# Substitutions in a minibinder against a chagasin domain protein

The target is the proteinase inhibitor I42 chagasin domain-containing protein from Silvanigrellales.

Target sequence: MKKLTALATLCLSAPFLLAGCTSSSRTYELPKQADYQGYEIIDGVDKDTVSIEADKGDKIAVVIRDISTTAYSYIEPRYSNSMVTYEGSSKCCTPSSLLMGASGNAVYKFSFLGKGKTTIKIIARHKGESTTANSLDSDKVFTINVEVD

Starting binder sequence: DELIDIAKEIIEILQREGSISLEELKRLKKKYGIRLVIIYKEDDYEYYIMRSKDGKLVFILTVKDNRVIEAGLYELN

Every structure here, and every gain, loss or tie, is estimated by computation rather than measured.

## Trial 1: I39A

Binder Ile39, in the first strand, makes a backbone hydrogen bond with target Ser51 and rests against Ser51 and Glu53. Against the target, the I39A form is predicted to perform worse than the starting design. No reliable bound arrangement emerges. Alanine can form the same backbone bond, so the loss probably reflects missing side-chain packing or its weaker preference for strands.

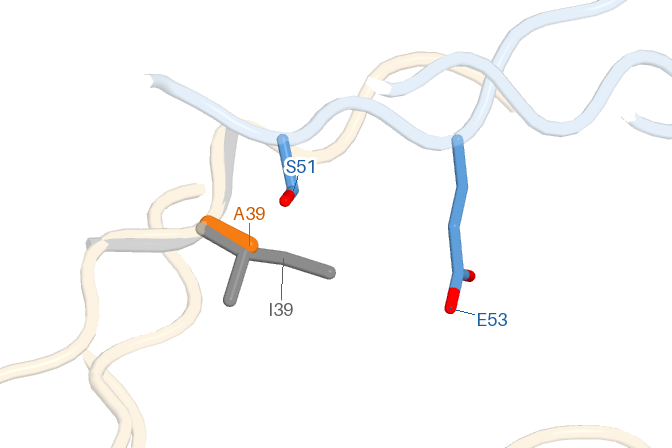
I39A laid onto the earlier pose, with the old side chain gray, the new one orange, and target Ser51 and Glu53 blue. Each close-up shows one of several predicted models, with close polar atoms joined by dashes; the text counts only contacts that most of the models share.

## Trial 2: E42N

Binder Glu42, further along that strand, only grazes target Phe16. According to the prediction, the E42N variant binds far worse than the starting design. Its position on the target becomes uncertain. Asparagine is shorter and uncharged, but so faint a contact does not explain so large a loss.

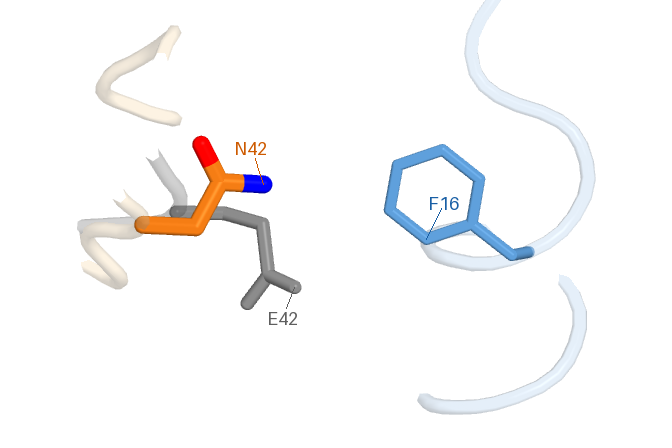
E42N laid onto the earlier pose, beside target Phe16.

## Trial 3: L36Y

Binder Leu36, in the loop leading into the first strand, lies against target Glu40 and Asp58. The binder bearing L36Y is expected to stick less well than the starting design. It cannot be placed on the target with confidence. Tyrosine's rigid ring may be too bulky for the space that leucine occupies beside these two acidic residues.

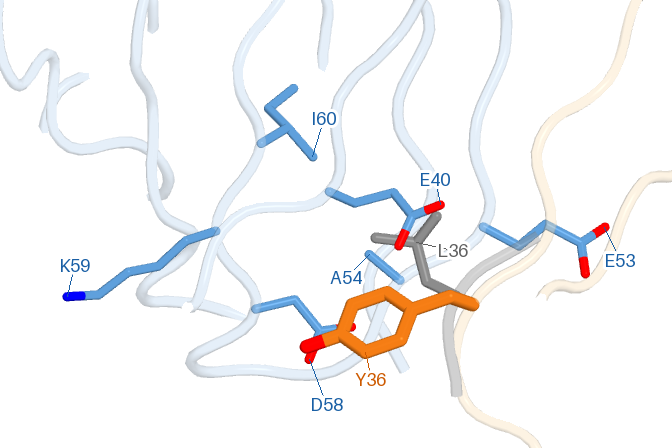
L36Y laid onto the earlier pose, near target Glu40, Ala54 and Asp58.

## Trial 4: E42D

This substitution shortens binder Glu42, which brushes target Phe16, while preserving its charge. Against the target, the E42D form is predicted to perform far worse than the starting design. Again there is no dependable pose. Negative charge alone seems insufficient, and since both aspartate and asparagine are shorter and less at home in strands, glutamate's reach or its better fit to a strand may matter.

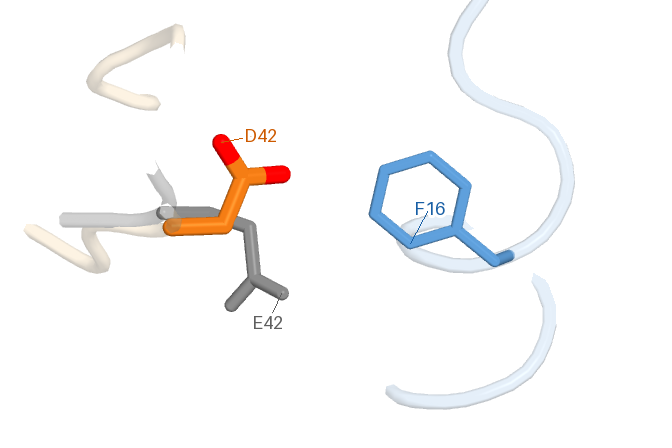
E42D superimposed on the earlier pose, with target Phe16.

## Trial 5: Y48R

Binder Tyr48, in the second strand, makes only glancing contact with target Glu53. According to the prediction, the Y48R variant binds better than the starting design, and it becomes the best design so far.

Arg48 forms a salt bridge with Glu53. The likely reason for the gain is that a long, flexible, positively charged side chain can pair with a carboxylate that the neutral ring hardly engages.

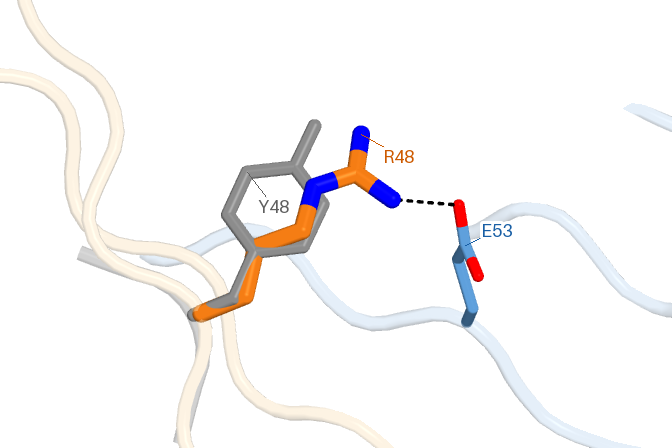
Y48R beside target Glu53.

## Trial 6: G55K

Binder Gly55, in the loop between the second and third strands, has no lasting contact with the target. The binder bearing G55K is expected to stick far better than the best design so far, and the substitution is carried forward with Y48R.

Lys55 rests against target Gln33 and forms a salt bridge with target Glu40. The pose shifts, and three packing contacts disappear: binder Ile11 with target Ala8, binder Gln15 with target Leu10, and binder Glu70 with target Cys11. Adding a charged side chain within reach of the target's acidic surface appears to outweigh those losses.

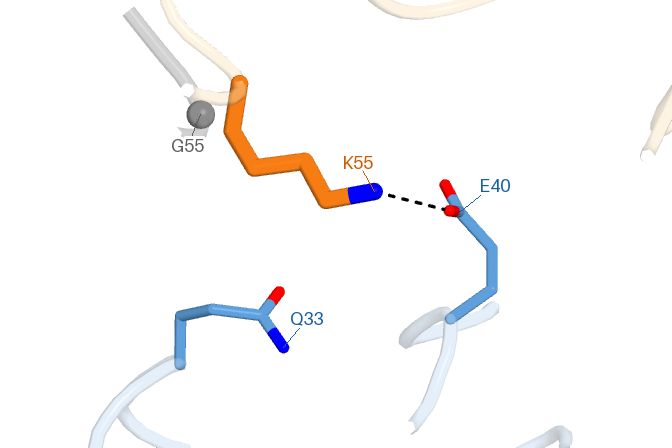
G55K with target Gln33 and Glu40.

## Trial 7: L36I

Binder Leu36, still lying against target Glu40 and Asp58, is exchanged for its isomer. Against the target, the L36I form is predicted to perform far worse than the best design so far. No trustworthy pose is found. Isoleucine has the same volume as leucine but branches closer to the backbone, which may strain the loop in this particular sequence. The contacts alone do not account for the size of the drop.

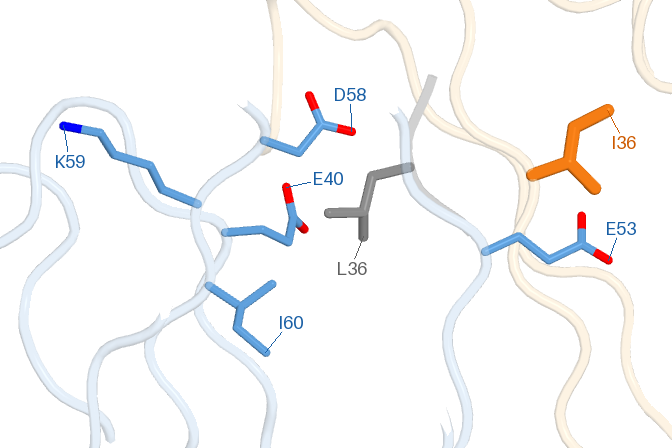
L36I laid onto the earlier pose, near target Glu40, Glu53 and Asp58.

## Trial 8: K29N

Binder Lys29, in the second helix, forms salt bridges with target Glu53 and Asp149. According to the prediction, the K29N variant binds far worse than the best design so far. The complex is no longer well defined. Asparagine lacks both the charge and the length of lysine, so it probably cannot hold the helix against either carboxylate.

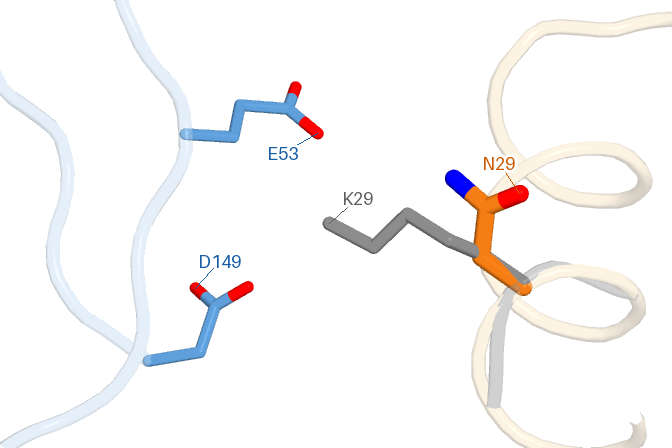
K29N superimposed on the earlier pose, with target Glu53 and Asp149.

## Trial 9: K26W and R51I

Binder Lys26, in the second helix, forms a salt bridge with target Glu147, and binder Arg51, in the second strand, forms one with target Glu40. The binder bearing K26W and R51I is expected to stick far less well than the best design so far.

It adopts a different pose, in which Trp26 leans on target Glu53 and Ile51 has no stable partner. Trading two positive charges for hydrophobic groups probably suits this acidic surface poorly, though the trial cannot divide the loss between the substitutions.

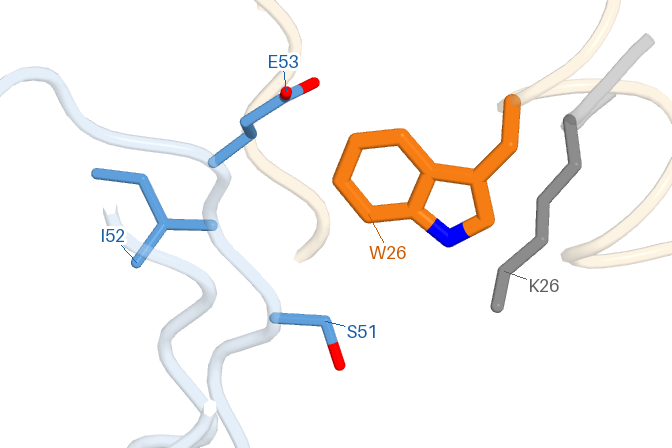
K26W near target Ser51, Ile52 and Glu53, with the old binder laid onto the new pose.

## Trial 10: R51A

Here binder Arg51, the salt-bridge partner of target Glu40, changes alone. Against the target, the R51A form is predicted to perform far worse than the best design so far. Its placement becomes unreliable. A methyl group cannot replace the charge pair, and binder Lys55 apparently does not compensate, although it too pairs with Glu40. This suggests that losing Arg51 could have contributed to the previous result.

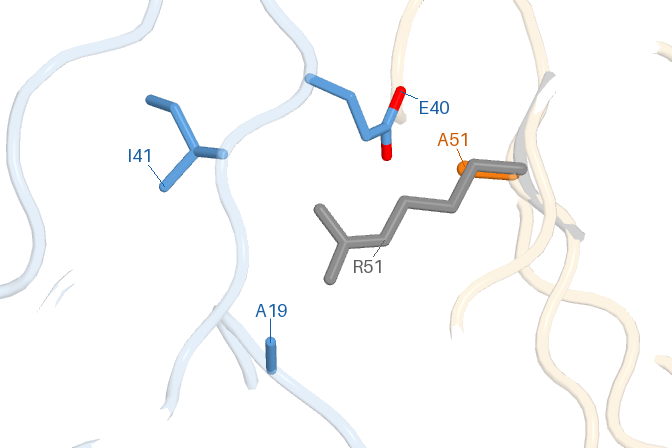
R51A laid onto the earlier pose, with target Ala19, Glu40 and Ile41.

## Trial 11: L36I and V58E

Binder Leu36 touches target Glu40 and Asp58, while binder Val58, in the third strand, has no persistent target contact. According to the prediction, the variant with L36I and V58E binds far better than the best design so far. Both substitutions are carried forward.

The pose shifts. Ile36 keeps leucine's two contacts and adds target Ala54, and binder Tyr40 gains packing against target Asp43. Glu58, like the valine before it, has no regular partner on the target.

L36I alone gives a large predicted loss on the same parent in trial 7, so V58E makes the difference between those two variants. It may act indirectly, changing interactions within the binder so that isoleucine fits, but the contacts do not reveal how. Without V58E alone for comparison, it is unclear whether the gain needs both.

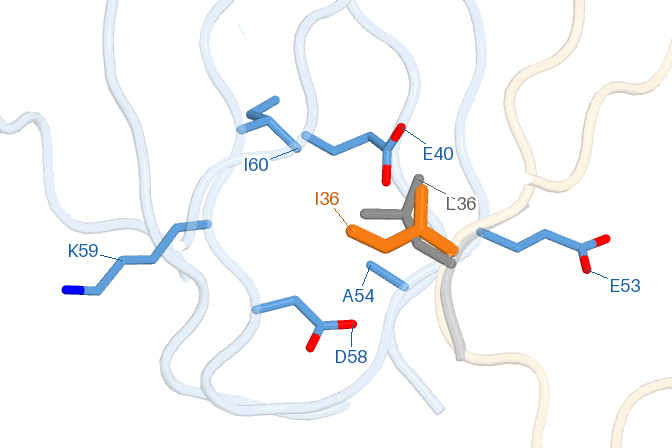
L36I among target Glu40, Ala54 and Asp58.

## Trial 12: I38L and R51H

Binder Ile38, in the first strand, sits against target Glu40 and Ile42. Binder Arg51 pairs with Glu40 and now also hydrogen bonds to the backbone of target Ile41. The binder bearing I38L and R51H is expected to stick far less well than the best design so far.

No convincing bound arrangement remains. Histidine is shorter than arginine and mostly uncharged at neutral pH, and the loss agrees with the other replacements of Arg51. Leucine may also disturb the strand's packing, but its share cannot be separated.

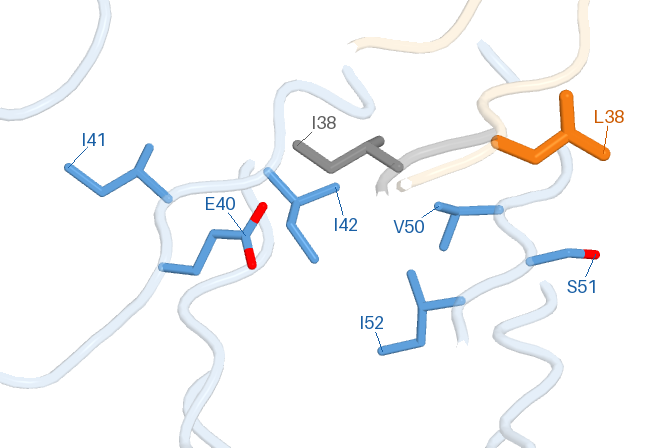
I38L near target Glu40, Ile41 and Ile42.

## Trial 13: I38R and E70M

Binder Ile38 contacts target Glu40 and Ile42, whereas binder Glu70, in the fourth strand, now only skims target Leu17. Against the target, the form with I38R and E70M is predicted to perform far worse than the best design so far.

The pose is again uncertain. Even with Glu40 nearby, a long, charged arginine may fit badly where a compact hydrophobic side chain meets Ile42. This trial by itself cannot assign the loss to either substitution.

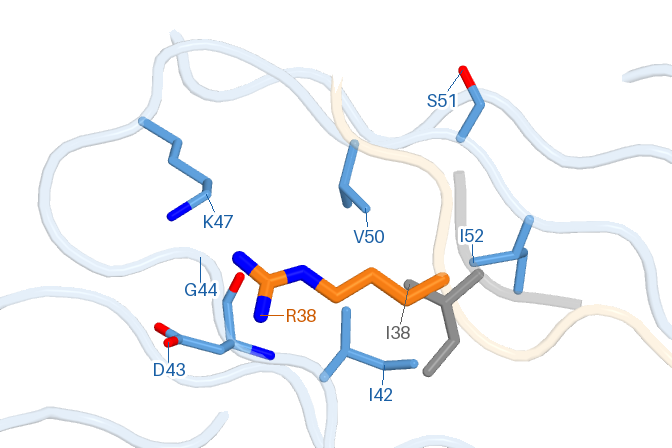
I38R laid onto the earlier pose, near target Ile42, Asp43 and Val50.

## Trial 14: G72M

Binder Gly72, in the fourth strand, makes no sustained contact with the target. According to the prediction, the G72M variant binds about as well as the best design so far, and glycine is retained. The pose shifts, but Met72 finds no lasting partner either. A larger hydrophobic side chain probably offers little when it has no target surface to cover.

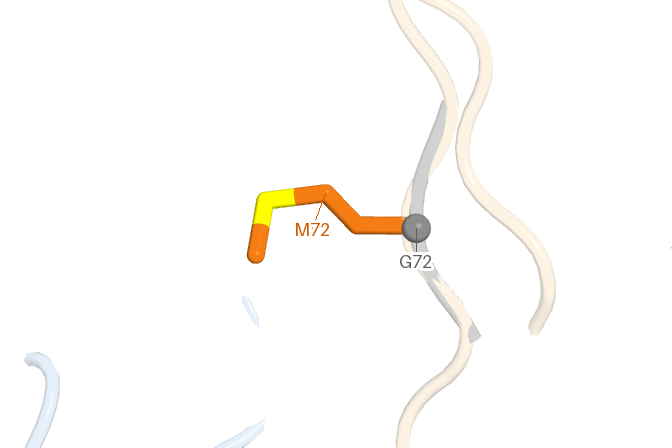
G72M with the old binder laid onto the new pose and no target residue close enough to draw.

## Trial 15: Y45F

Binder Tyr45, in the second strand, rests on target Leu17, and the substitution removes its hydroxyl group. The binder bearing Y45F is expected to stick about as well as the best design so far, so tyrosine stays. Phe45 lies against target Phe16 instead. One hydrophobic contact seems to stand in for another, with little contribution from the hydroxyl.

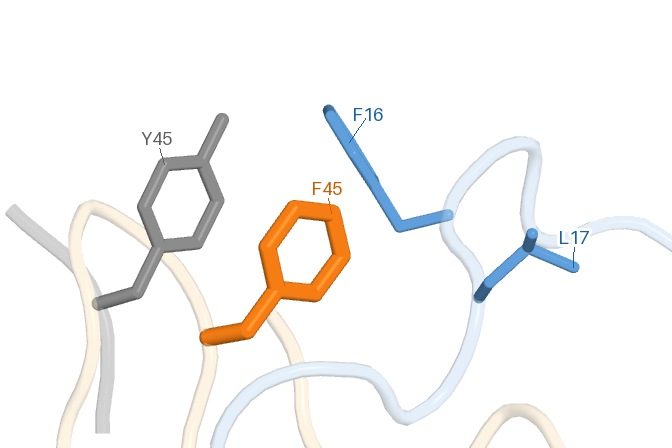
Y45F beside target Phe16 and Leu17.

## Trial 16: I11Y and R35N

Binder Ile11, in the first helix, touches target Leu10. Binder Arg35, in the loop before the first strand, packs against target Asp55 and Asp58, forms salt bridges with both, and hydrogen bonds to the backbone of target Lys56. Against the target, the form with I11Y and R35N is predicted to perform far worse than the best design so far.

In the shifted pose, Tyr11 has no stable target contact and Asn35 keeps only the packing against Asp55. Losing arginine's network of polar interactions is a plausible cause, but the lost contact with Leu10 may also count, and neither substitution is tested alone.

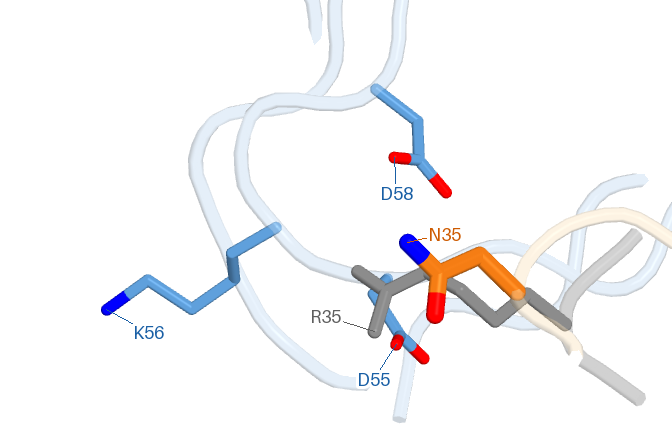
R35N with target Asp55, Lys56 and Asp58.

## Trial 17: E70M

Binder Glu70, in marginal contact with target Leu17, now changes on its own. According to the prediction, the E70M variant binds about the same as the best design so far, and glutamate is kept.

The pose shifts and Met70 has no consistent partner, so this side chain seems to contribute little. The tie also points to I38R as the likely source of the loss in trial 13.

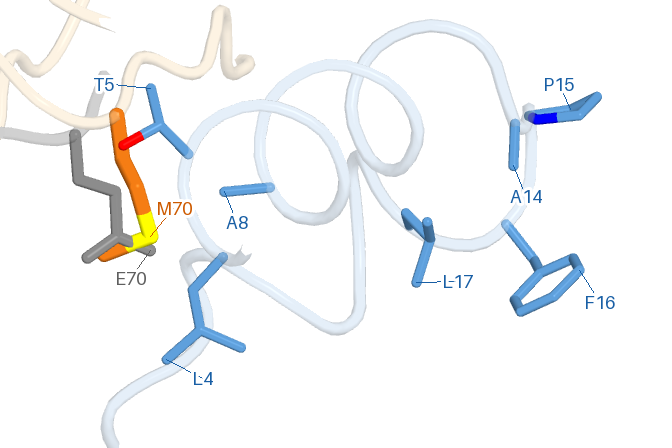
E70M near target Ala14, Pro15, Phe16 and Leu17.

## The best design and what the predictions favor

The best design overall comes from trial 11 and carries L36I, Y48R, G55K and V58E. It is predicted to bind far better than the starting design, and its interface is modelled with confidence.

Final binder sequence: DELIDIAKEIIEILQREGSISLEELKRLKKKYGIRIVIIYKEDDYEYRIMRSKDKKLEFILTVKDNRVIEAGLYELN

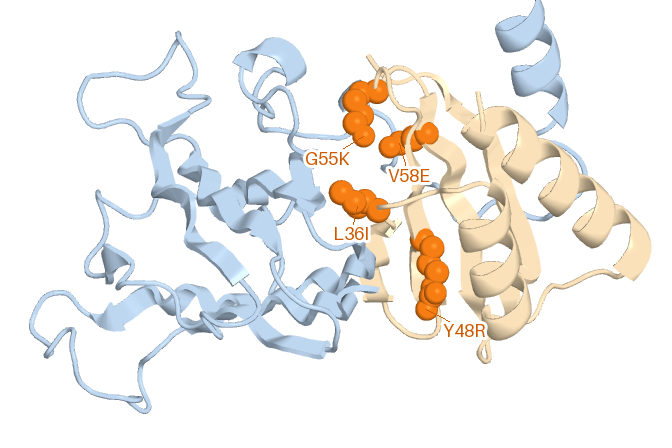
The final complex, with the target pale blue, the binder pale orange, and side chains that differ from the start as orange spheres.

The predictions favor long, positively charged side chains facing the target's acidic residues. Binder Lys26, Lys29 and Arg48 converge on target Glu53, with the two lysines also reaching target Glu147 and Asp149, respectively. Binder Arg51 and Lys55 pair with target Glu40, and binder Arg35 spans target Asp55 and Asp58.

These charges accompany a paired strand, in which binder Val37 and Ile39 make backbone hydrogen bonds with target Glu53 and Ser51. Branched hydrophobic side chains suit this stretch, with isoleucine favored at binder positions 38 and 39, while binder Tyr40 covers target Asp43, Lys47 and Val50. Within the binder, Ile36 is favored only in the company of Glu58, and Glu42 is preferred to shorter residues for reasons its contacts leave open.

The predictions argue against removing the binder's salt-bridging lysines and arginines, trimming Ile39 to alanine, placing tyrosine at position 36 and, probably, placing arginine at position 38. Binder positions 45, 70 and 72 tolerate the more hydrophobic side chains tried there, but show no predicted gain from them.